# Reading an antibody interface with a PadR family protein

The target is an archaeal protein, Transcription regulator PadR N-terminal domain-containing protein.

Target sequence: MVKNHLDLIILRLLKSKPRWGYEVNLEIRDRFKVYLSAGTLYPLLHSMEEKGYLQAVWEAEGGRGRKVYRITPRGEEFLTAGARAAEEFLRRIQYEAEIGPFQQKHV

Starting antibody Fv, numbered sequentially along each chain: VH: QVQLVQSGAEVKKPGASVKVSCKASGYTFTNYDMHWVRQAPGQGLEWMGRIVPFNGSTKYAPRLQDRVTMTRDTSTSTVYMELSSLRSEDTAVYYCAREDHFSLAYWGQGTTVTVSS VL: DVVMTQSPLSLPVTLGQPASISCKSSQSLENSDELYSLNWFQQRPGQSPRRLIYWASDRASGVPDRFSGSGSGTDFTLKISRVEAEDVGVYYCMQSMHDTFTFGQGTRLEIK

Folding the sequences together gives this model.
Amino acid sequence: MVKNHLDLIILRLLKSKPRWGYEVNLEIRDRFKVYLSAGTLYPLLHSMEEKGYLQAVWEAEGGRGRKVYRITPRGEEFLTAGARAAEEFLRRIQYEAEIGPFQQKHV
Amino acid sequence: QVQLVQSGAEVKKPGASVKVSCKASGYTFTNYDMHWVRQAPGQGLEWMGRIVPFNGSTKYAPRLQDRVTMTRDTSTSTVYMELSSLRSEDTAVYYCAREDHFSLAYWGQGTTVTVSS
Amino acid sequence: DVVMTQSPLSLPVTLGQPASISCKSSQSLENSDELYSLNWFQQRPGQSPRRLIYWASDRASGVPDRFSGSGSGTDFTLKISRVEAEDVGVYYCMQSMHDTFTFGQGTRLEIK
């Protein structure tokens, strides 16, 4: 479940504050216990930037720059829609488990 | 300070197995991946694989994946690397190394494994 | 697997002179942060490897500033501005862009 929603997790983290890519990975690891390689993390961030969900700005810091990501309005719309879809999916799984096939005919 | 302390040297015969340990201290054990790297005498470094200590997930080098098993014990902050069906070309120094920044930041002292008849 | 190729494999250098080691990868190591998952390690005789550089150009803590890394795409270089006697050893590049890591063959640095 959590791995299938990595894009939503990333958007949630960036909605709270801007972060650079490695910081996003540390937060995913700490909060969601998902361990991503560089080869998984960075292509995902690149794809989300290309789709317009993230915006990156180079920030100078202590002698080298780093690319800092922030959520865009398009990214916030995607996050809201995705969260609603996930809630509805879980609600449907719970409903099926509680009612059973026979009762589904009368609902 | 981060420390990685490995088990002692081993002498094995062909066909046997060896299990090397790496005890970690000075950091939160489950937060960082642990890698194993070996070096045959006079040769370069060969990455063997890594384990995620939080959940035990592993990834192995394709050349070794049929013979290598990595495990961990979170209660002792220790990772293990087991290599089976040993051959003379498995004679090497075996290192554990802790990842950070998608790199190998801290290295154990190494464990010499000698495979001989 | 990504193949890492170092050159030269043997590098005799006069004390106090610069040294340069090349590392080439079979695939681009650029990530979406425009960083490169390319690392450099030093192994002195009889010792464990020691990290010098990560992300192609970031010096690890405690590494003297005479060591510098550079490069992009598939071509990377480690430079030592003034070689000292303690720099004798073997230098390895390593890619960490993927789930599997791979090392170059090593470059043996010796004082002539």

All structures and outcomes here are computed predictions, not experimental measurements.

## 1. H:F102Q + L:S96T + L:D99I

Binder residues carry H: or L: for the heavy or light chain, and target residues have no prefix. In CDR-H3, H:F102 rests against Y22, S37, A38, L41 and Y42. In CDR-L3, L:S96 grazes A38 and L:D99 hydrogen-bonds to S37. Would you expect H:F102Q + L:S96T + L:D99I to improve, impair or maintain binding?

It is predicted to impair binding severely, and no reliable complex emerges. Losing the aromatic ring is a plausible cause, but the three mutations cannot be separated. The starting design remains our reference, the best so far.

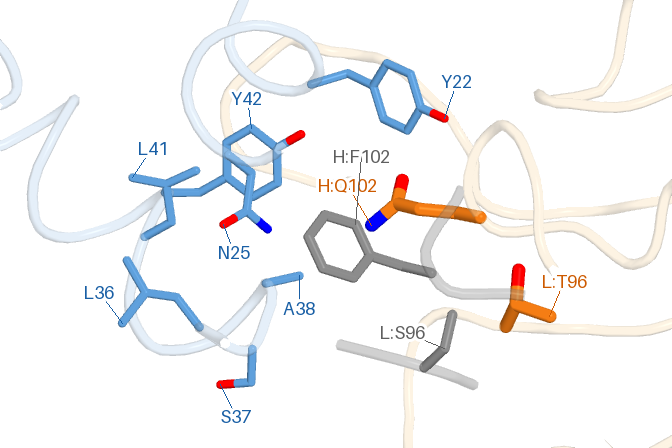
H:F102Q and L:S96T, with old side chains gray, new ones orange, and target residues including Y22, S37 and Y42 blue. Each close-up shows one of several predicted models, with close polar atoms joined by dashes; some don't hold up in repeat predictions, and the text doesn't count them.

## 2. H:F102W + L:D33F + L:M97L

H:F102 has the contacts just described. L:D33, in CDR-L1, touches Y42 and hydrogen-bonds to Y69, while L:M97, in CDR-L3, bonds backbone to backbone with G39. What is your best estimate: does H:F102W + L:D33F + L:M97L strengthen, weaken or preserve binding?

It weakens it greatly, by this estimate. The binder cannot be placed with confidence, and no single mutation can be blamed. We keep the reference.

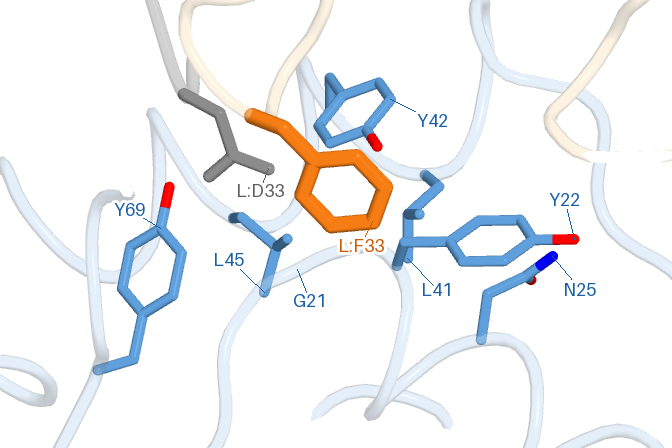
L:D33F laid onto the reference pose, near target residues including Y42, L45 and Y69.

## 3. H:D33L

H:D33, in CDR-H1, only brushes R29 and Y35. Does H:D33L weaken the interaction?

No, the predicted interaction tightens. Leucine settles against Y35, whose ring probably suits a hydrocarbon neighbour better than a carboxylate. Elsewhere, L:L35 gains packing on Y42 as H:F102 and L:S32 lose theirs, and L:D99 gives up its bond to S37. This variant becomes the reference.

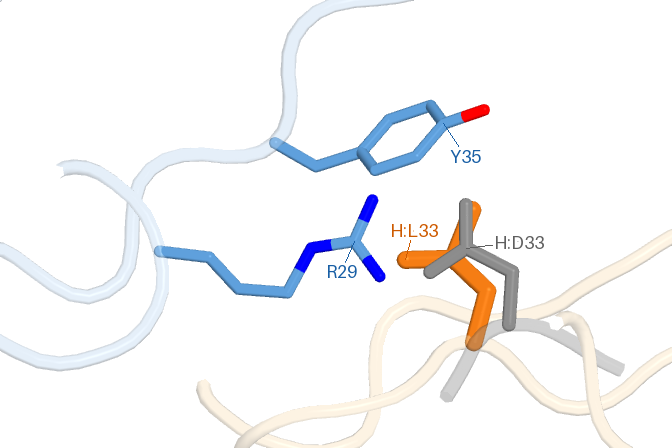
H:D33L beside target R29 and Y35.

## 4. H:F102W

H:F102 now lies against Y22, S37 and A38. Is binding better after H:F102W alone, or not?

Better, the prediction says. Tryptophan keeps those contacts, adds N25, L41 and Y42, and hydrogen-bonds to the backbone of L36. Its broader ring and NH donor apparently outweigh the loss of a salt bridge from H:E99 to R29 and of L:S32 contacts with Y42 and H46. We carry it forward, noting that a mutation from a losing combination can help in another setting.

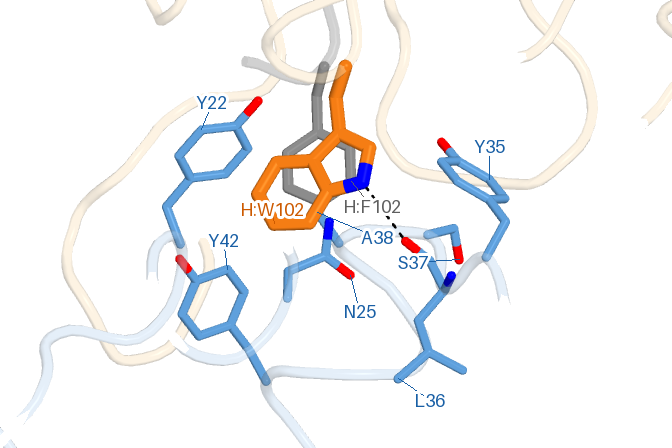
H:F102W among target residues including Y22, N25, L36 and Y42.

## 5. H:E99Y

H:E99, in CDR-H3, now has no lasting contact with the target. Does H:E99Y impair binding?

Yes, modelled binding is badly impaired, and the reference stands. The tyrosine merely skims L36, so the contacts do not explain the drop. Perhaps glutamate supports the loop's shape or provides a useful charge near R29.

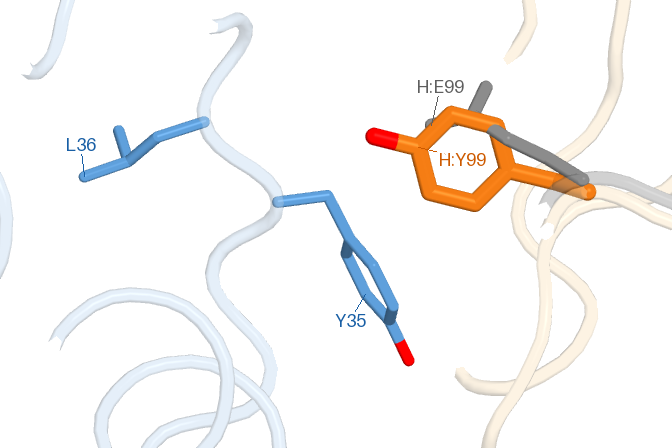
H:E99Y beside target Y35 and L36.

## 6. L:M97L

L:M97 leans on G39, and their backbones share a hydrogen bond. Should L:M97L improve, impair or maintain binding?

It is expected to maintain it. Leucine keeps both interactions and reaches A38, while H:N31 loses a hydrogen bond to K33. A backbone bond probably cares little which of two similar side chains is attached. The reference keeps methionine.

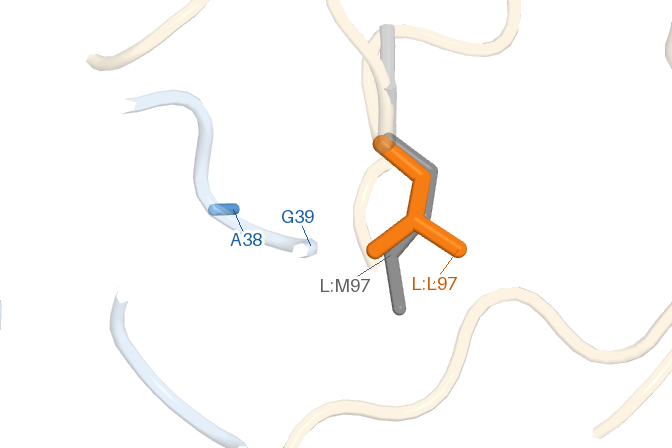
L:M97L beside target A38 and G39.

## 7. H:H101F

H:H101, in CDR-H3, sits against Y22 and hydrogen-bonds to it through its own backbone. Would you say H:H101F strengthens, weakens or preserves binding?

It weakens it, by this prediction, so histidine stays. Both interactions with Y22 survive, and the light chain even gains packing on H46 and R64. The contacts give no explanation, though the smaller, more polar ring may fit better.

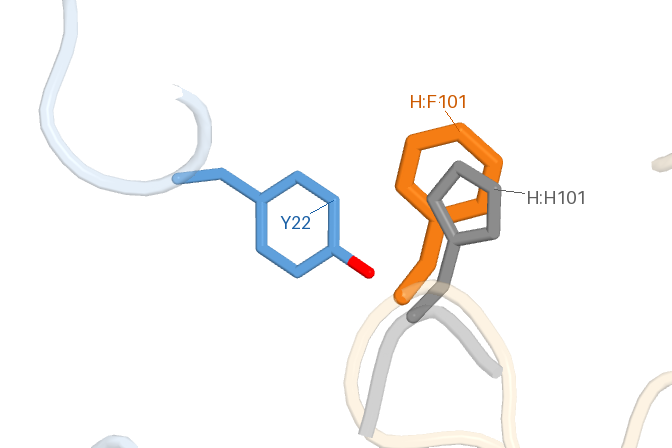
H:H101F beside target Y22.

## 8. H:E99W

We return to H:E99, which lacks a steady partner on the target. Does H:E99W weaken the interaction?

Yes, the computed interaction weakens sharply, and no dependable pose is found. Both aromatic replacements fare poorly, suggesting that this position cannot take the bulk or needs its charge. Glutamate remains.

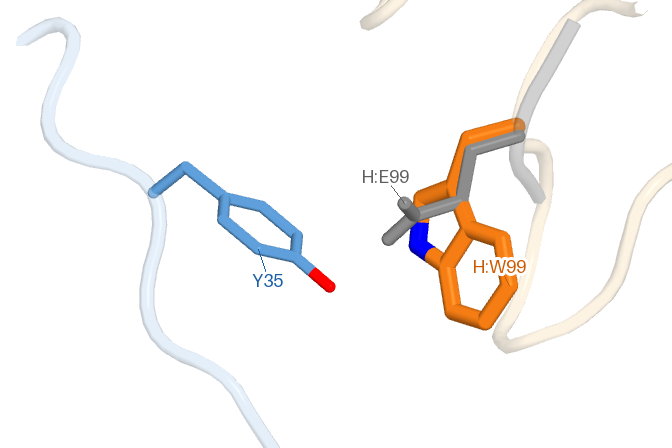
H:E99W laid onto the reference pose, near target Y35.

## 9. L:D58T

L:D58, in CDR-L2, forms a salt bridge with R64 in a target loop. Is binding better after L:D58T, or not?

No, it is predicted to be worse. Threonine makes no steady contact, and the likely cost is the missing negative charge opposite the arginine. The reference is unchanged.

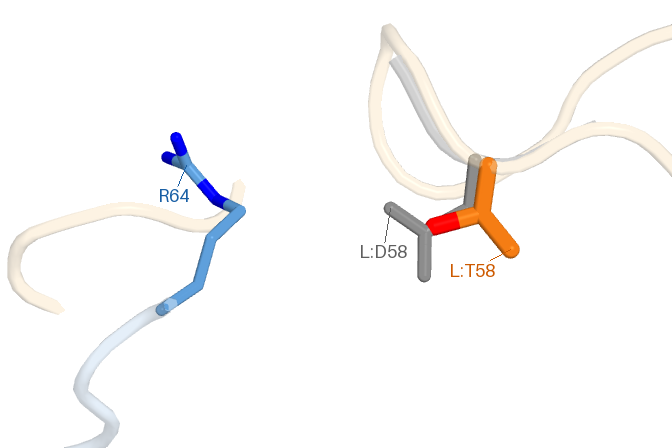
L:D58T beside target R64.

## 10. H:W102V

H:W102 spans Y22, N25, S37, A38, L41 and Y42 and bonds to the L36 backbone. Does H:W102V impair binding?

Yes, predicted binding suffers greatly. Valine reaches only Y22, and the hydrogen bonds from H:H101 to Y22 and H:N31 to K33 disappear. Gains elsewhere, including the H:E99 bridge to R29, do not compensate. The site seems to need a broad ring as well as hydrophobicity, and we keep tryptophan.

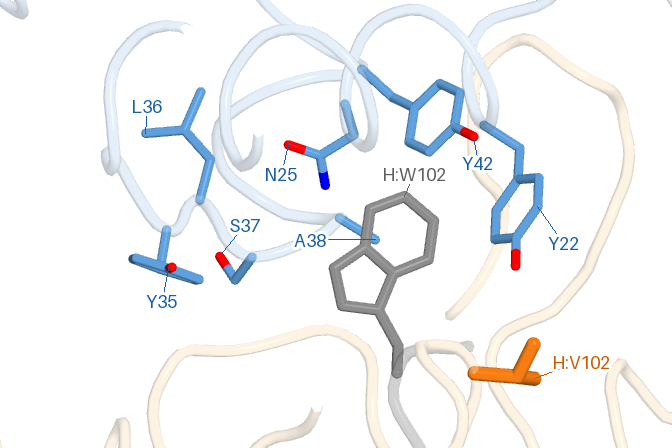
H:W102V among target residues including Y22, N25, L36 and Y42.

## 11. L:S32N

L:S32, in CDR-L1, is just within reach of Y42, H46, K67 and Y69. Will L:S32N improve, impair or maintain binding?

The calculation suggests it maintains binding. Asparagine only grazes Y42, H46 and K67, so it probably offers little over serine. H:E99 regains its bridge to R29, and H:N31 loses its bond to K33. The mutation is not adopted.

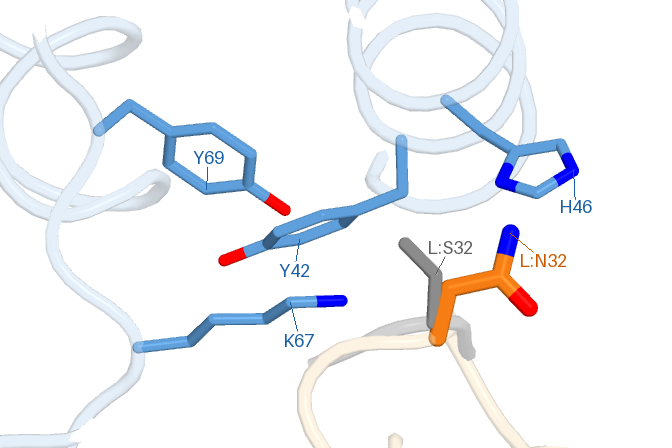
L:S32N near target Y42, H46, K67 and Y69.

## 12. L:D33F

L:D33 lies against Y42, K67 and Y69 and hydrogen-bonds to Y69. What is your estimate for L:D33F alone: is binding strengthened, weakened or preserved?

Much weakened, by this estimate, with no trustworthy pose. Phenylalanine cannot make the bond to Y69, which may be an important anchor in this reference. It may also have contributed to the result of trial 2. Aspartate stays.

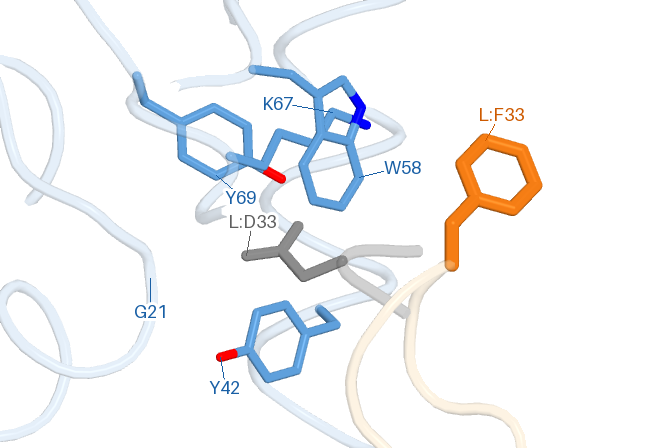
L:D33F laid onto the reference pose, near target residues including Y42, W58, K67 and Y69.

## 13. L:S32P

Consider L:S32 again, with its faint contacts to Y42, H46, K67 and Y69. Does L:S32P weaken the interaction?

No, the modelled interaction is essentially unaffected. Proline rests on Y42, and its acceptance suggests that the serine hydroxyl contributes little here. The reference holds.

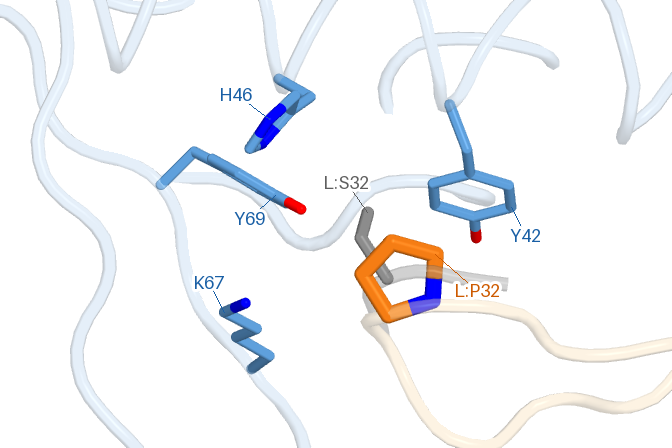
L:S32P near target Y42, H46, K67 and Y69.

## 14. L:N31A + L:S32D + L:D58E

In CDR-L1, L:N31 touches Y42 next to the loosely engaged L:S32, while L:D58 pairs with R64. Is binding better after L:N31A + L:S32D + L:D58E, or not?

Better, as predicted here, and all three enter the reference. L:A31 still touches Y42, and L:E58 adds packing to the R64 salt bridge. L:D32 presses against Y42, K67 and Y69, hydrogen-bonds to H46 and Y69, and forms a salt bridge with K67.

Its neighbour L:D33 trades Y42 packing and the Y69 bond for a bridge to K67, and H:R50 meets Y35. A carboxylate seems well suited to these donors and the lysine, but this trial alone cannot divide the credit.

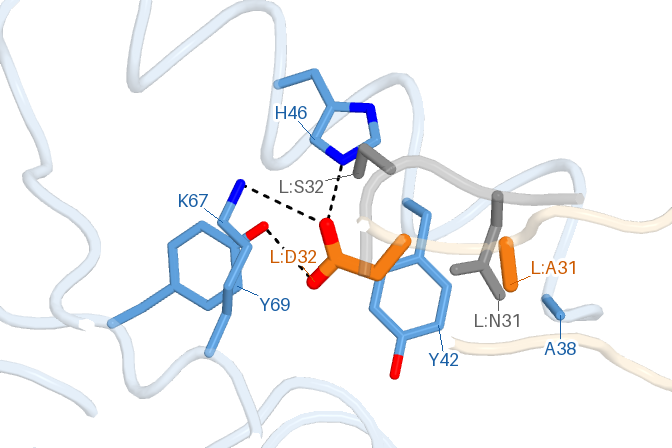
L:S32D and L:N31A near target A38, Y42, H46, K67 and Y69.

## 15. L:D32S

L:D32 engages Y42, H46, K67 and Y69. Does L:D32S, which restores serine and leaves the other two mutations in place, impair binding?

Yes, computed binding is impaired. Serine retains only the Y42 contact, and packing of H:R50 on Y35 and L:D33 on K67 is lost. This isolates a contribution from aspartate, which we keep. Since asparagine and proline brought no gain earlier, charge is probably what matters.

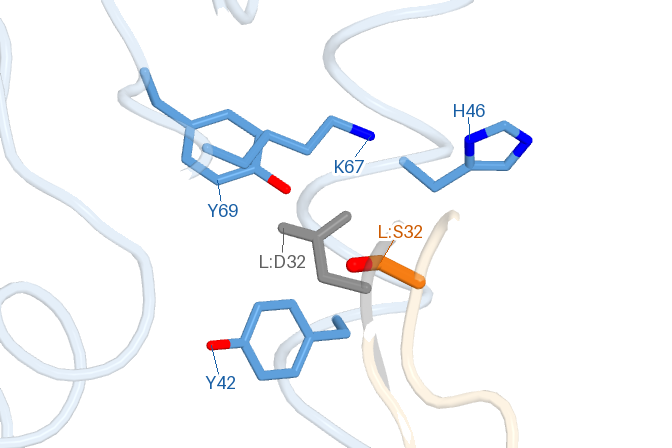
L:D32S near target Y42, H46, K67 and Y69.

## 16. L:S37M

L:S37, in CDR-L1, scarcely reaches A38 on a target helix. Do you expect L:S37M to improve, impair or maintain binding?

It is predicted to improve it, giving a new reference. The longer, nonpolar methionine meets A38, plausibly filling space that serine leaves open. H:T30 and H:N31 gain hydrogen bonds to Y35 and K33 respectively, and H:Y32 meets R29, although some packing on Y35 and Y69 is lost.

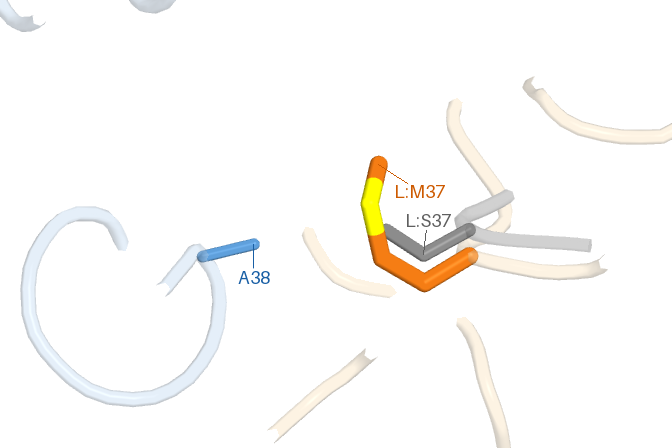
L:S37M beside target A38.

## 17. L:D33F

L:D33 now lies against W58 and K67, forming a salt bridge with the lysine. In this setting, does L:D33F strengthen, weaken or preserve binding?

It preserves it, by this estimate. Phenylalanine keeps W58 and loses K67, while the L:E34 backbone gains a hydrogen bond to R64. The contrast with trial 12 may arise because L:D32 now holds Y69 and K67, making its neighbour dispensable. With no gain, the reference stays.

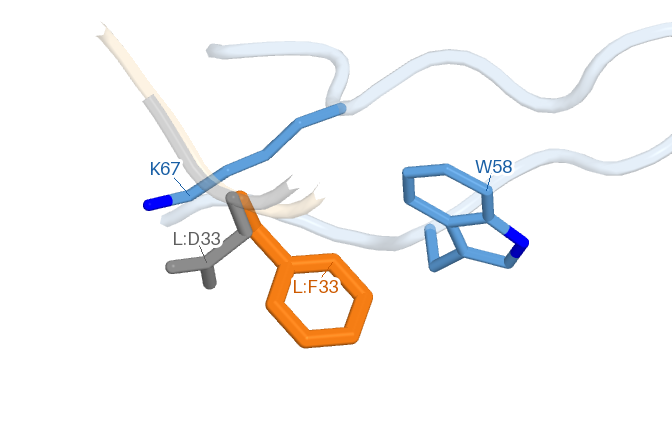
L:D33F beside target W58 and K67.

## 18. H:Y32L

H:Y32, in CDR-H1, rests against R29. Does H:Y32L weaken the interaction?

No, the predicted interaction is about the same. Leucine only brushes R29, and H:N31 loses its bond to K33, so both contacts appear secondary. We retain tyrosine.

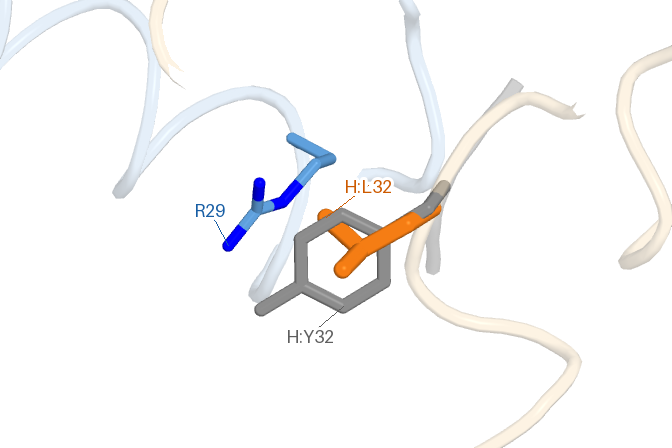
H:Y32L beside target R29.

## What this target wants from a binder

The best design overall comes from trial 16. It carries H:D33L + H:F102W + L:N31A + L:S32D + L:S37M + L:D58E, and is predicted to bind far better than the start, with a confidently modelled interface.

Final sequence: VH: QVQLVQSGAEVKKPGASVKVSCKASGYTFTNYLMHWVRQAPGQGLEWMGRIVPFNGSTKYAPRLQDRVTMTRDTSTSTVYMELSSLRSEDTAVYYCAREDHWSLAYWGQGTTVTVSS VL: DVVMTQSPLSLPVTLGQPASISCKSSQSLEADDELYMLNWFQQRPGQSPRRLIYWASERASGVPDRFSGSGSGTDFTLKISRVEAEDVGVYYCMQSMHDTFTFGQGTRLEIK

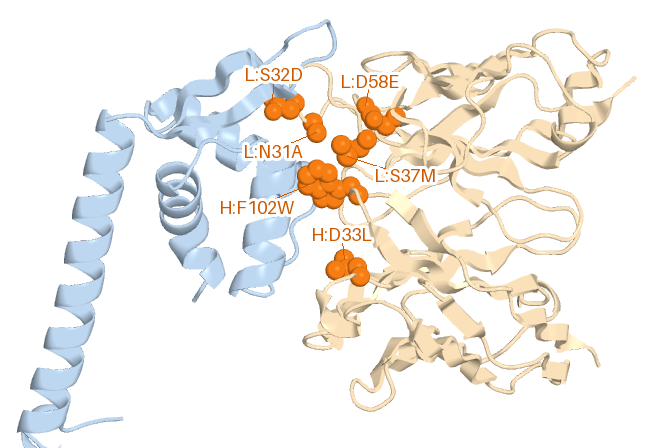
The whole final complex, with the target pale blue, the binder pale orange, and side chains that differ from the start as orange spheres.

The predictions favor tryptophan at H:102, covering the surface between Y22 and Y42 and bonding to the L36 backbone. They also favor nonpolar side chains at two supporting positions: leucine at H:33 against Y35, and methionine at L:37 against A38.

Opposite the target's basic residues, they favor acids. Aspartate at L:32 joins K67, H46 and Y69, and aspartate or glutamate at L:58 pairs with R64. The separate value of L:N31A and L:D58E is untested.

The predictions tolerate leucine at H:32 and L:97. They argue against a small side chain at H:102, aromatics at H:99, phenylalanine at H:101 and removing the charge at L:58. They also favor keeping aspartate at L:33 unless a neighbour already secures Y69 and K67.